Reshaping a nanobody against a Streptomyces DciA family protein

Our target is a DciA family protein from Streptomyces, possibly just one domain of it: MTERRMVAPAADGSVLAQFNNILAAAAPELAGHVRAVQFDADIGRLDVTPDAPAYGTQLRWRAPELIEAANERVQGANVRAVHIQGPGPPRRPPTRPCIR

Our starting binder is a nanobody: DVQLVESGGGLVHPGGSLRLSCAASGRTFGDYVMGWFRQAPGKDREFVAAIVGGGGPAYYADSVQGRFTISRDNDKNSVYLQMNSLKPEDTAVYYCAAQSSDGWSLLAEEYPYWGRGTQVTVSS

Folding the sequences together gives this model.
């Protein structure tokens, strides 16, 4: 008996269902401008997408607060990461860390 | 390549203080999230603290909140962890890590860059 299942969808659904409340609590200036895409409850990664690059920049700065707010409002969510997708801001292109 | 080098570890009594330093070489990490993790014997590596680049905020694990302070000096390409009120349970190897600006994470596997670690031992 094994299997891979199911706890993830429950926690997943709770974080996603509460996302707008979580966002409003953590970063009210972003309310209505950021959408939750997915929450991977097995590793605790919340994928979000801003509707414009400027909101992605602000979201990165507020991500620690977003994580705290999610974990306070959704028991057992154990959110550990925020990953910004889509029209995230090109604050600076991710650079290769190796430069010789 | 990029290297992160920790220093400042050592043996200290309970209630004492240490300041860890992490110097980056090979590139500048001014926009990166810089973090500290620790690994006690027989345990998994755990998140301690992280600081957002560009003068952004810091975040701490509950177990160190109020006792540890993370800071960075972008001119020196360095990150520091001031550890006060040390307890025996803080004994671990402390690692410096860096993550790109695509997100923010408490998860060790989201950090591509790691130092070799510095030992902190808190013992009477």
């Amino acid at each position: 008996m094994t299997e891979r299942r199911m706890v993830a969808p429950a926690a997943d659904g709770s974080v996603l269902a509460q996302f707008n409340n979580i966002l409003a609590a953590a970063a009210p200036e972003l309310a209505g401008h950021v959408r939750a895409v997915q929450f991977d409850a097995d590793i605790g990664r919340l994928d979000v997408t801003p509707d414009a690059p400027a909101y992605g920049t602000q979201l990165r700065w507020r991500a620690p607060e977003l994580i705290e707010a999610a974990n306070e409002r959704v028991q057992g969510a154990n959110v550990r990461a925020v990953h910004i997708q889509g029209p995230g801001p090109p604050r600076r292109p991710p650079t290769r860390p190796c430069i010789r | 390549d990029v290297q992160l080098v920790e220093s400042g570890g050592g043996l200290v009594h309970p209630g004492g203080s240490l300041r860890l330093s992490c110097a980056a070489s090979g590139r500048t990490f001014g926009d990166y999230v810089m973090g500290w993790f620790r690994q006690a014997p027989g345990k998994d590596r755990e998140f301690v603290a992280a600081i957002v680049g560009g003068g952004g905020p810091a975040y701490y694990a509950d177990s160190v909140q109020g006792r540890f302070t993370i800071s960075r000096d972008n001119d020196k390409n360095s990150v520091y962890l001031q550890m006060n009120s040390l307890k025996p349970e803080d004994t671990a190897v402390y690692y410096c890590a860096a993550q790109s600006s695509d997100g923010w994470s408490l998860l060790a596997e989201e950090y591509p860059y790691w130092g070799r670690g510095t030992q902190v031992t808190v013992s009477s």

The site has two parts. On the helical side, the target offers Arg60, Trp61, Ala63, Pro64 and Ile67. Beside them, a loop leads into a strand, running from Arg80 to Ile84. The binder's CDR2 rests against the helical side through Val52, Pro57 and Tyr59. Its CDR3 follows the strand, with Asp102, Trp104 and Leu106 making backbone hydrogen bonds to target Ile84, Val82 and Arg80, respectively.

Residues are numbered sequentially along each chain, without an antibody numbering scheme. Every structure here, and every gain, loss or tie, is a computational estimate rather than a measurement. Each variant is made from the current lead and compared with it.

1. We begin in CDR2 with G56I, at a glycine that only grazes target Trp61. Predicted affinity is essentially unchanged, so we keep the starting design. Isoleucine also just grazes the ring, while binder Ser101 loses contact with target Arg60. The added bulk apparently finds little to rest against.

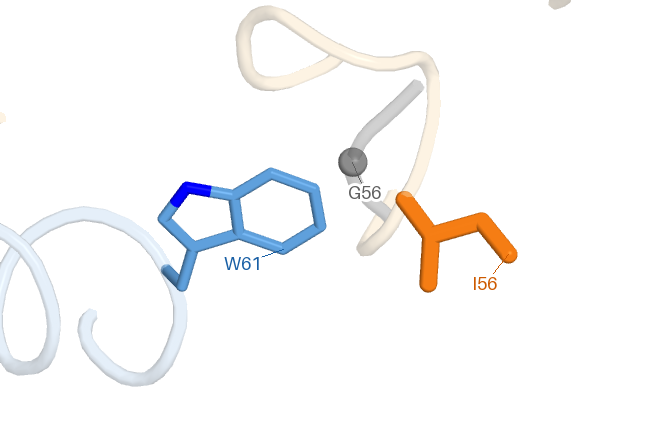
G56I beside target Trp61, with the old side chain in gray, the new one in orange and target residues in blue. The close-ups each come from a single predicted structure, whose polar contacts are dashed; the text goes by what most predictions agree on, which may be fewer bonds.

2. L107Y replaces a CDR3 leucine nestled against target Ile43, Arg80 and Ala81. This variant underperforms in silico and is set aside. The complex cannot be modelled with confidence, so we cannot say what tyrosine touches. A long, polar-tipped ring may simply fit less well than leucine.

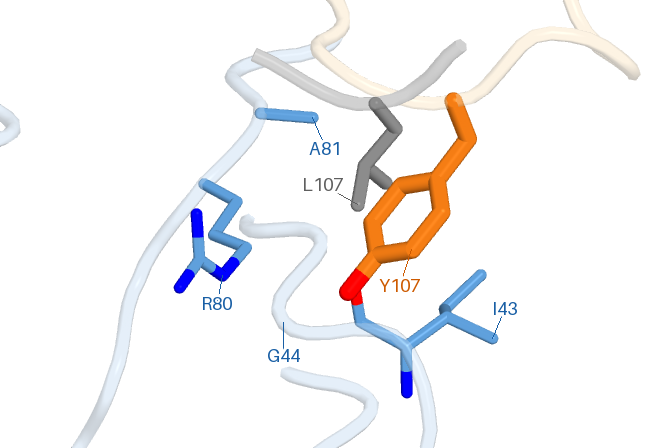
L107Y with target Ile43, Gly44, Arg80 and Ala81.

3. G55S changes another CDR2 glycine at the fringe of target Trp61. The substitution is computed to be favorable and gives us a new lead. Serine still only brushes the ring, but the binder settles differently: its Asp102 gains a salt bridge to target Arg60 and contact with Ile84, while its Ser101 and Leu107 let go of target Arg60 and Ala81, respectively. The benefit is probably indirect, through this repositioning.

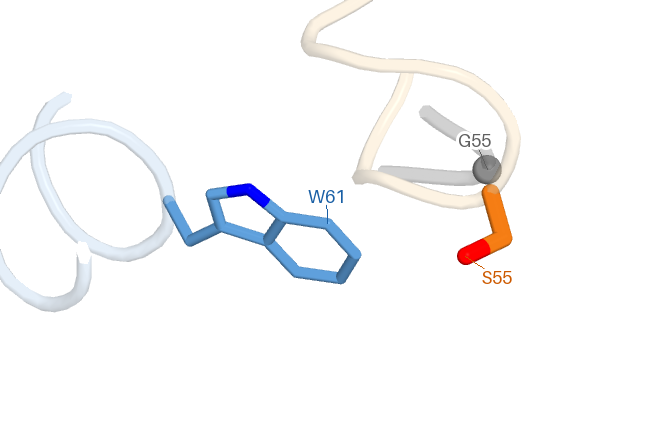
G55S beside target Trp61.

4. P57S replaces the CDR2 proline that lies against target Trp61. The variant is predicted to bind worse, and proline stays. Serine hardly reaches the tryptophan, which suggests that a small polar group cannot replace the nonpolar contact between two rings.

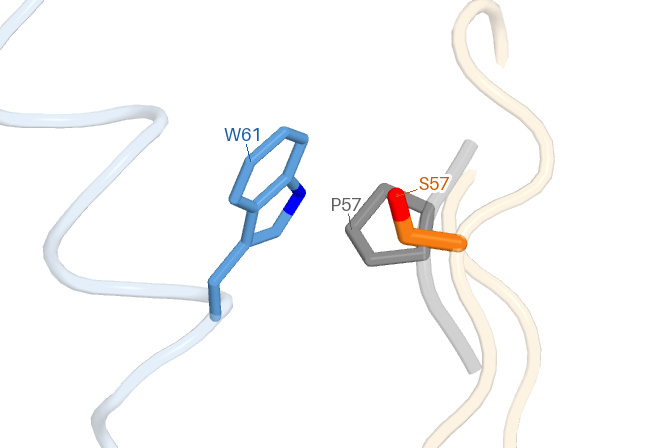
P57S beside target Trp61, with the old binder laid onto the new pose.

5. E110D shortens a CDR3 glutamate in marginal contact with target Ile43 and Arg45. The modelled interaction stays about level, and the current lead stands. Aspartate keeps the charge and skims target Ala81 instead, seemingly trading one faint contact for another.

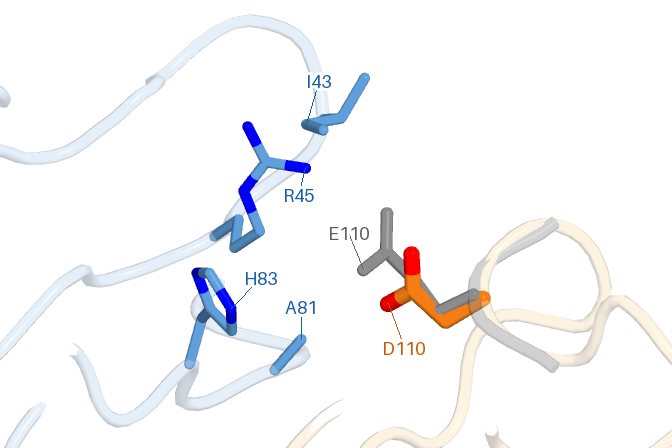
E110D with target Ile43, Arg45, Ala81 and His83.

6. W104F changes the CDR3 tryptophan that sits against target Ala63 and Pro64 and hydrogen-bonds through its backbone to Val82. Predicted affinity is much higher, and this becomes the current lead. Phenylalanine keeps those contacts and adds target Ile67. Binder Val52 gains contact with target Pro64, although binder Asp102 loses its salt bridge in this model. The smaller ring probably seats better in this nonpolar patch between helix and strand.

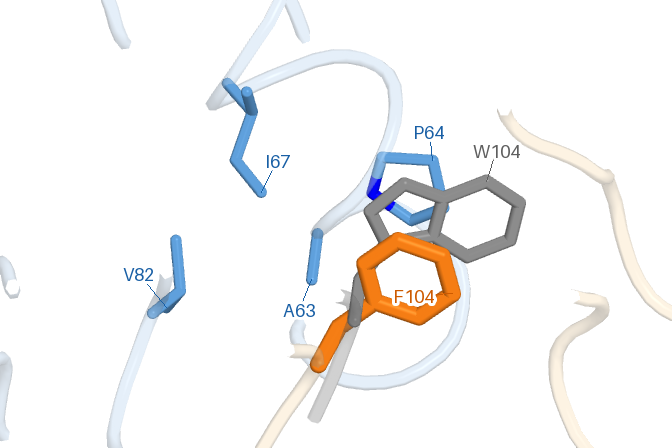
W104F with target Ala63, Pro64, Ile67 and Val82.

7. Y59D replaces a CDR2 tyrosine that now leans on target Ile67 and Glu68. The modelled interaction gets far weaker, so tyrosine remains. Aspartate puts a negative charge close to Glu68, and we likely pay twice, through repulsion and through the loss of the ring's packing.

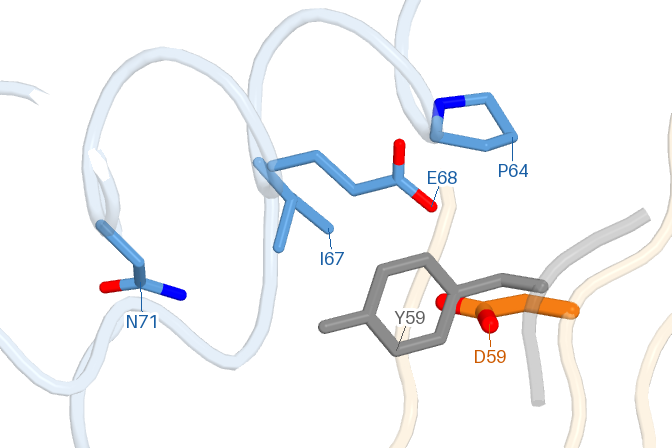
Y59D with target Pro64, Ile67, Glu68 and Asn71.

8. S101T adds a methyl group to a CDR3 serine that, in the current lead, makes a backbone hydrogen bond to target Arg60. The variant outperforms in silico and is carried forward. Threonine itself only brushes target His83. Meanwhile, binder Glu110 gives up a salt bridge seen with target Arg45 in the preceding lead, and instead hydrogen-bonds to His83 and rests against it. The branched side chain may help by adjusting the loop's shape.

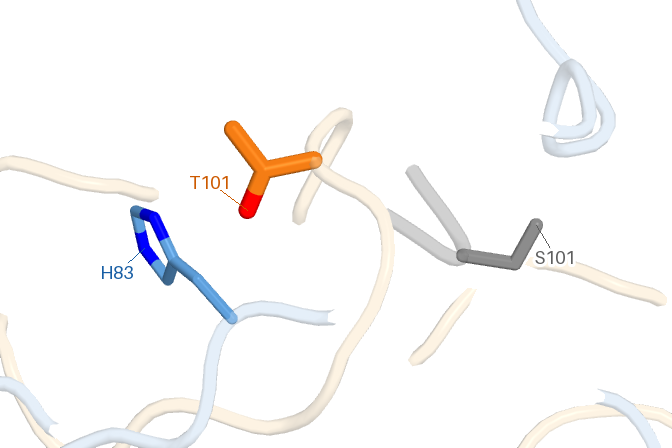
S101T beside target His83, with the old binder laid onto the new pose.

9. D102G removes a CDR3 side chain that again lies against target Arg60 and forms a salt bridge with it, while its backbone pairs with Ile84. This is computed to be strongly unfavorable, and we retain aspartate. The backbone bond survives, but the Arg60 contacts go, as does binder Glu110's hold on target His83. Both the missing charge and a floppier loop could contribute.

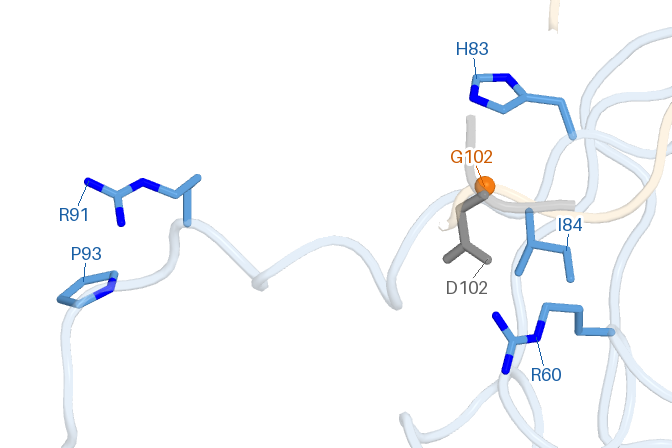
D102G with target Arg60, His83, Ile84, Arg91 and Pro93.

10. P112D substitutes a CDR3 proline that has no consistent contact with the target. The prediction is effectively a tie, leaving the current lead in place. Aspartate finds no lasting partner either, so this position seems to matter little to the interface.

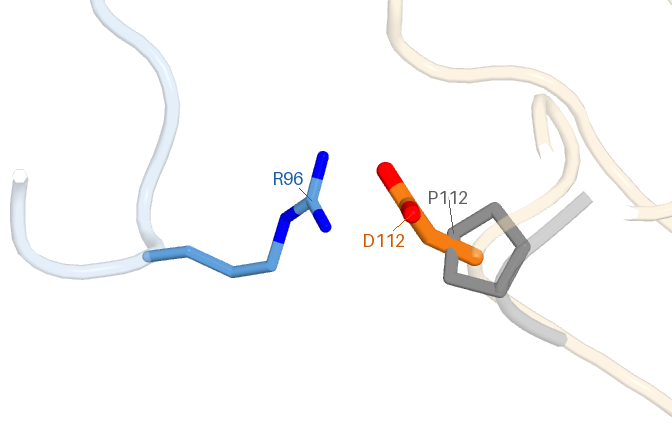
P112D with target Arg96.

11. L106A trims the CDR3 leucine that rests against target Arg80 and pairs with its backbone. The variant is predicted to bind far worse and is dropped. Alanine keeps the pairing and adds another backbone hydrogen bond to Arg80, but the packing is gone. Binder Val52 gains target Arg60, and binder Tyr59 loses target Glu68. The extra bond apparently cannot replace leucine's nonpolar contact with the long arginine side chain.

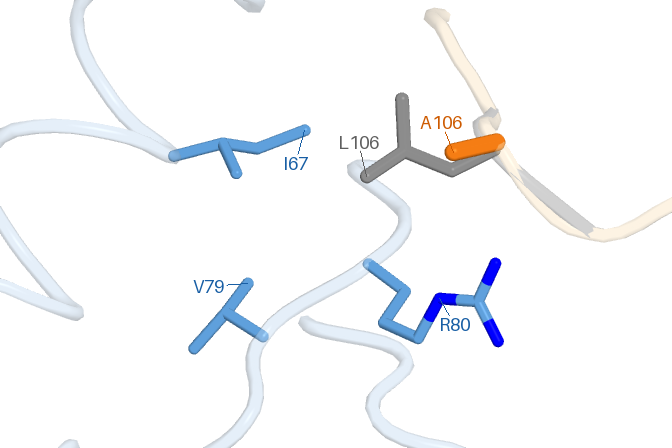
L106A with target Ile67, Val79 and Arg80.

12. D102W returns to the aspartate that bridges to target Arg60. Predicted affinity is much lower, and aspartate stays. Tryptophan keeps the backbone bond to target Ile84 and lies against target Gly56, Thr57 and Ile84, while binder Asp31 takes up a salt bridge with Arg60. Those new contacts do not compensate. Taken with the glycine variant, this suggests that a compact acidic side chain suits the position.

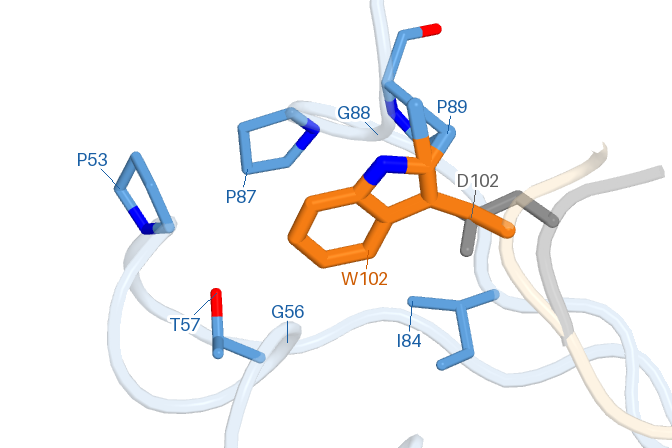
D102W with nearby target residues, including Gly56, Thr57 and Ile84.

13. A58T enlarges a CDR2 alanine that lightly touches target Pro64. It underperforms in silico, and the current lead holds. Threonine makes no consistent target contact, and its neighbor Tyr59 loses target Ile67. The branched side chain may nudge this stretch out of position.

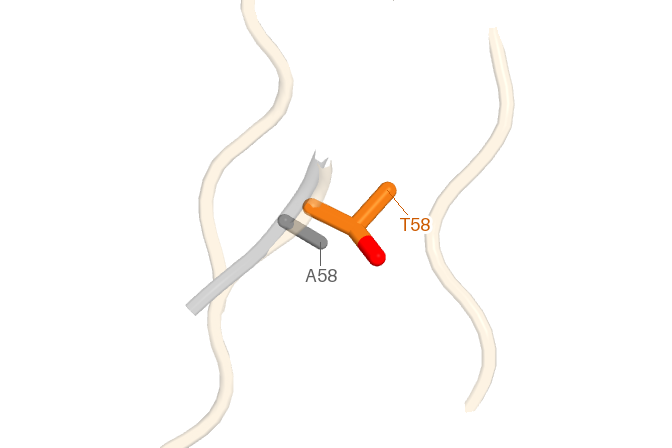
The binder's A58T substitution, with no target residue close enough to draw.

14. G54A adds a methyl group to a CDR2 glycine at the edge of target Trp61. The modelled interaction gets weaker, so glycine is kept. Alanine has no lasting contact; binder Val52 picks up target Arg60, and binder Tyr59 slips off target Ile67. The loop may need glycine's backbone freedom here.

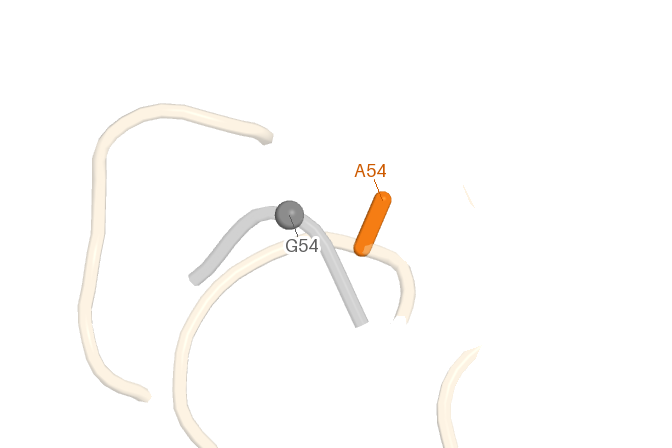
The binder's G54A substitution, with no target residue close enough to draw.

15. Y32W enlarges a CDR1 tyrosine that does not consistently touch the target. The substitution is computed to be highly unfavorable and is not adopted. Tryptophan makes no persistent contact either, and binder Val52 and Glu110 actually gain contact with target Arg60 and a salt bridge to Arg45, respectively. The contacts do not explain this result.

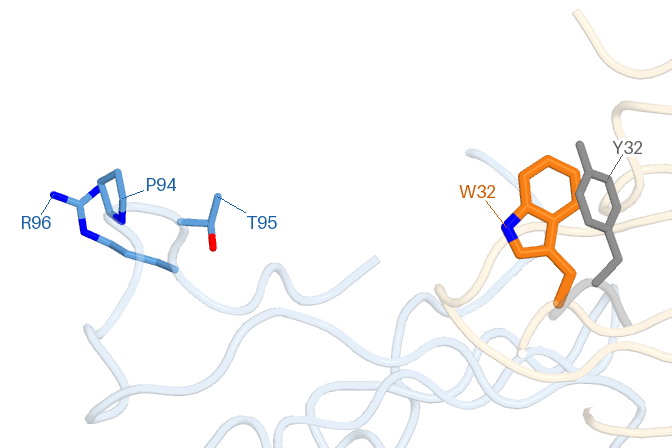
Y32W with target Pro94, Thr95 and Arg96.

16. P57I revisits the proline lying against target Trp61. Predicted affinity holds about steady, and we stay with proline. Isoleucine leans on target Pro64 and Glu65 instead, while binder Ser55 moves against Trp61. Since serine at position 57 was predicted to do worse, nonpolar surface may matter more here than the proline ring itself.

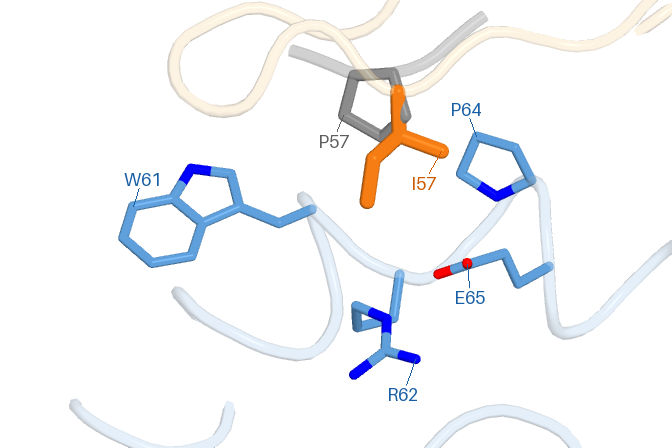
P57I with target Trp61, Arg62, Pro64 and Glu65.

17. L106F puts a ring in place of the leucine that rests on target Arg80. The variant underperforms by a wide margin in silico, so leucine remains. Phenylalanine keeps both the packing and the backbone bond with Arg80 and reaches target Ile67, which binder Tyr59 loses. Binder Val52 and Leu107 gain target Arg60 and Ile43, respectively. With alanine also unfavorable, the position seems to need leucine's size and shape.

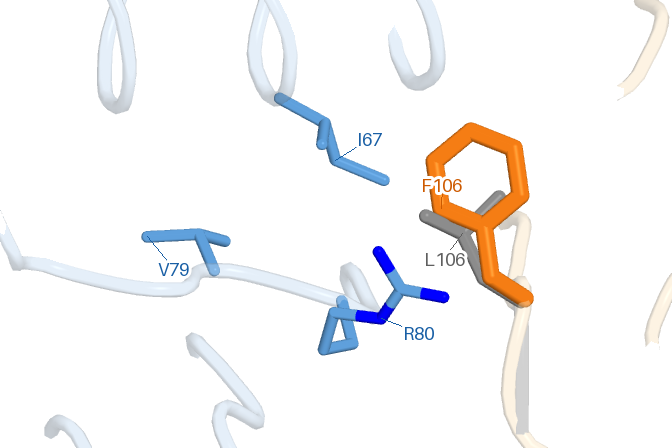
L106F with target Ile67, Val79 and Arg80.

18. D31L replaces a CDR1 aspartate that initially made a backbone hydrogen bond to target Arg60 but has no regular contact in the current lead. It is predicted to bind worse, and aspartate stays. Leucine finds no partner, although binder Tyr32 now meets Arg60. The contacts offer no clear explanation; losing a negative charge in that arginine's vicinity is one possibility.

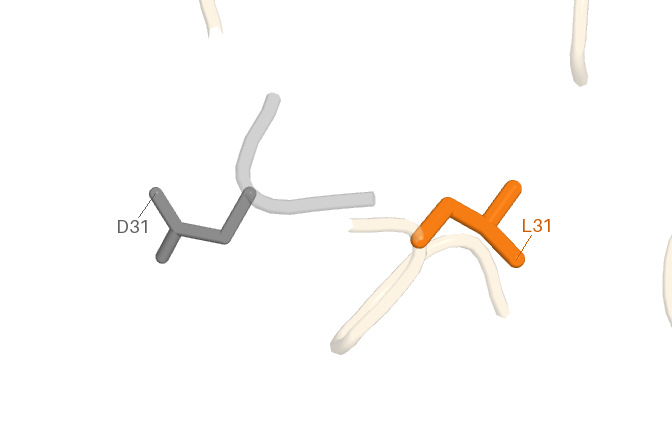
The binder's D31L substitution, with the old binder laid onto the new pose and no target residue close enough to draw.

The best design overall comes from variant 8 and carries G55S, W104F and S101T. It has a confidently modelled interface and is predicted to bind far better than the start: DVQLVESGGGLVHPGGSLRLSCAASGRTFGDYVMGWFRQAPGKDREFVAAIVGGSGPAYYADSVQGRFTISRDNDKNSVYLQMNSLKPEDTAVYYCAAQSTDGFSLLAEEYPYWGRGTQVTVSS

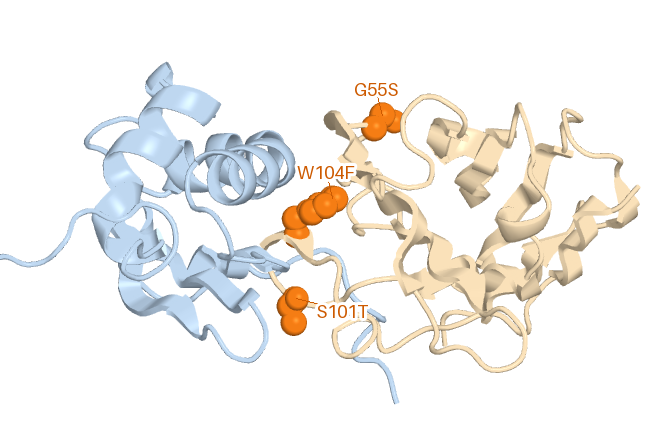
The whole final complex, with the target in pale blue, the binder in pale orange and the side chains that differ from the start as orange spheres.

So what does this target want? The predictions favor a CDR3 that pairs with target Arg80, Val82 and Ile84 through the backbone of binder positions 106, 104 and 102, with well-fitted side chains on that frame. That means phenylalanine at 104 against target Ala63 and Pro64, leucine at 106 against Arg80, and aspartate at 102 to meet Arg60. Binder Ser105 and Leu107 cover target Ala81, and binder Glu110 engages His83.

On the helical side, the models favor nonpolar contact: binder Val52 against target Trp61 and Pro64, proline or isoleucine at binder position 57, and tyrosine at 59 across target Pro64, Ile67 and Glu68. Serine at binder position 55 and threonine at 101 appear to help indirectly.

The predictions argue against a negative charge facing target Glu68, serine at binder position 57, and glycine or tryptophan at 102. They also disfavor shrinking Leu106, putting aromatic rings at 106 or 107, enlarging the binder's Tyr32, Gly54 or Ala58, and swapping its Asp31 for leucine. Several unfavorable variants gain new contacts, so what the predictions reward seems to be fit, more than added surface.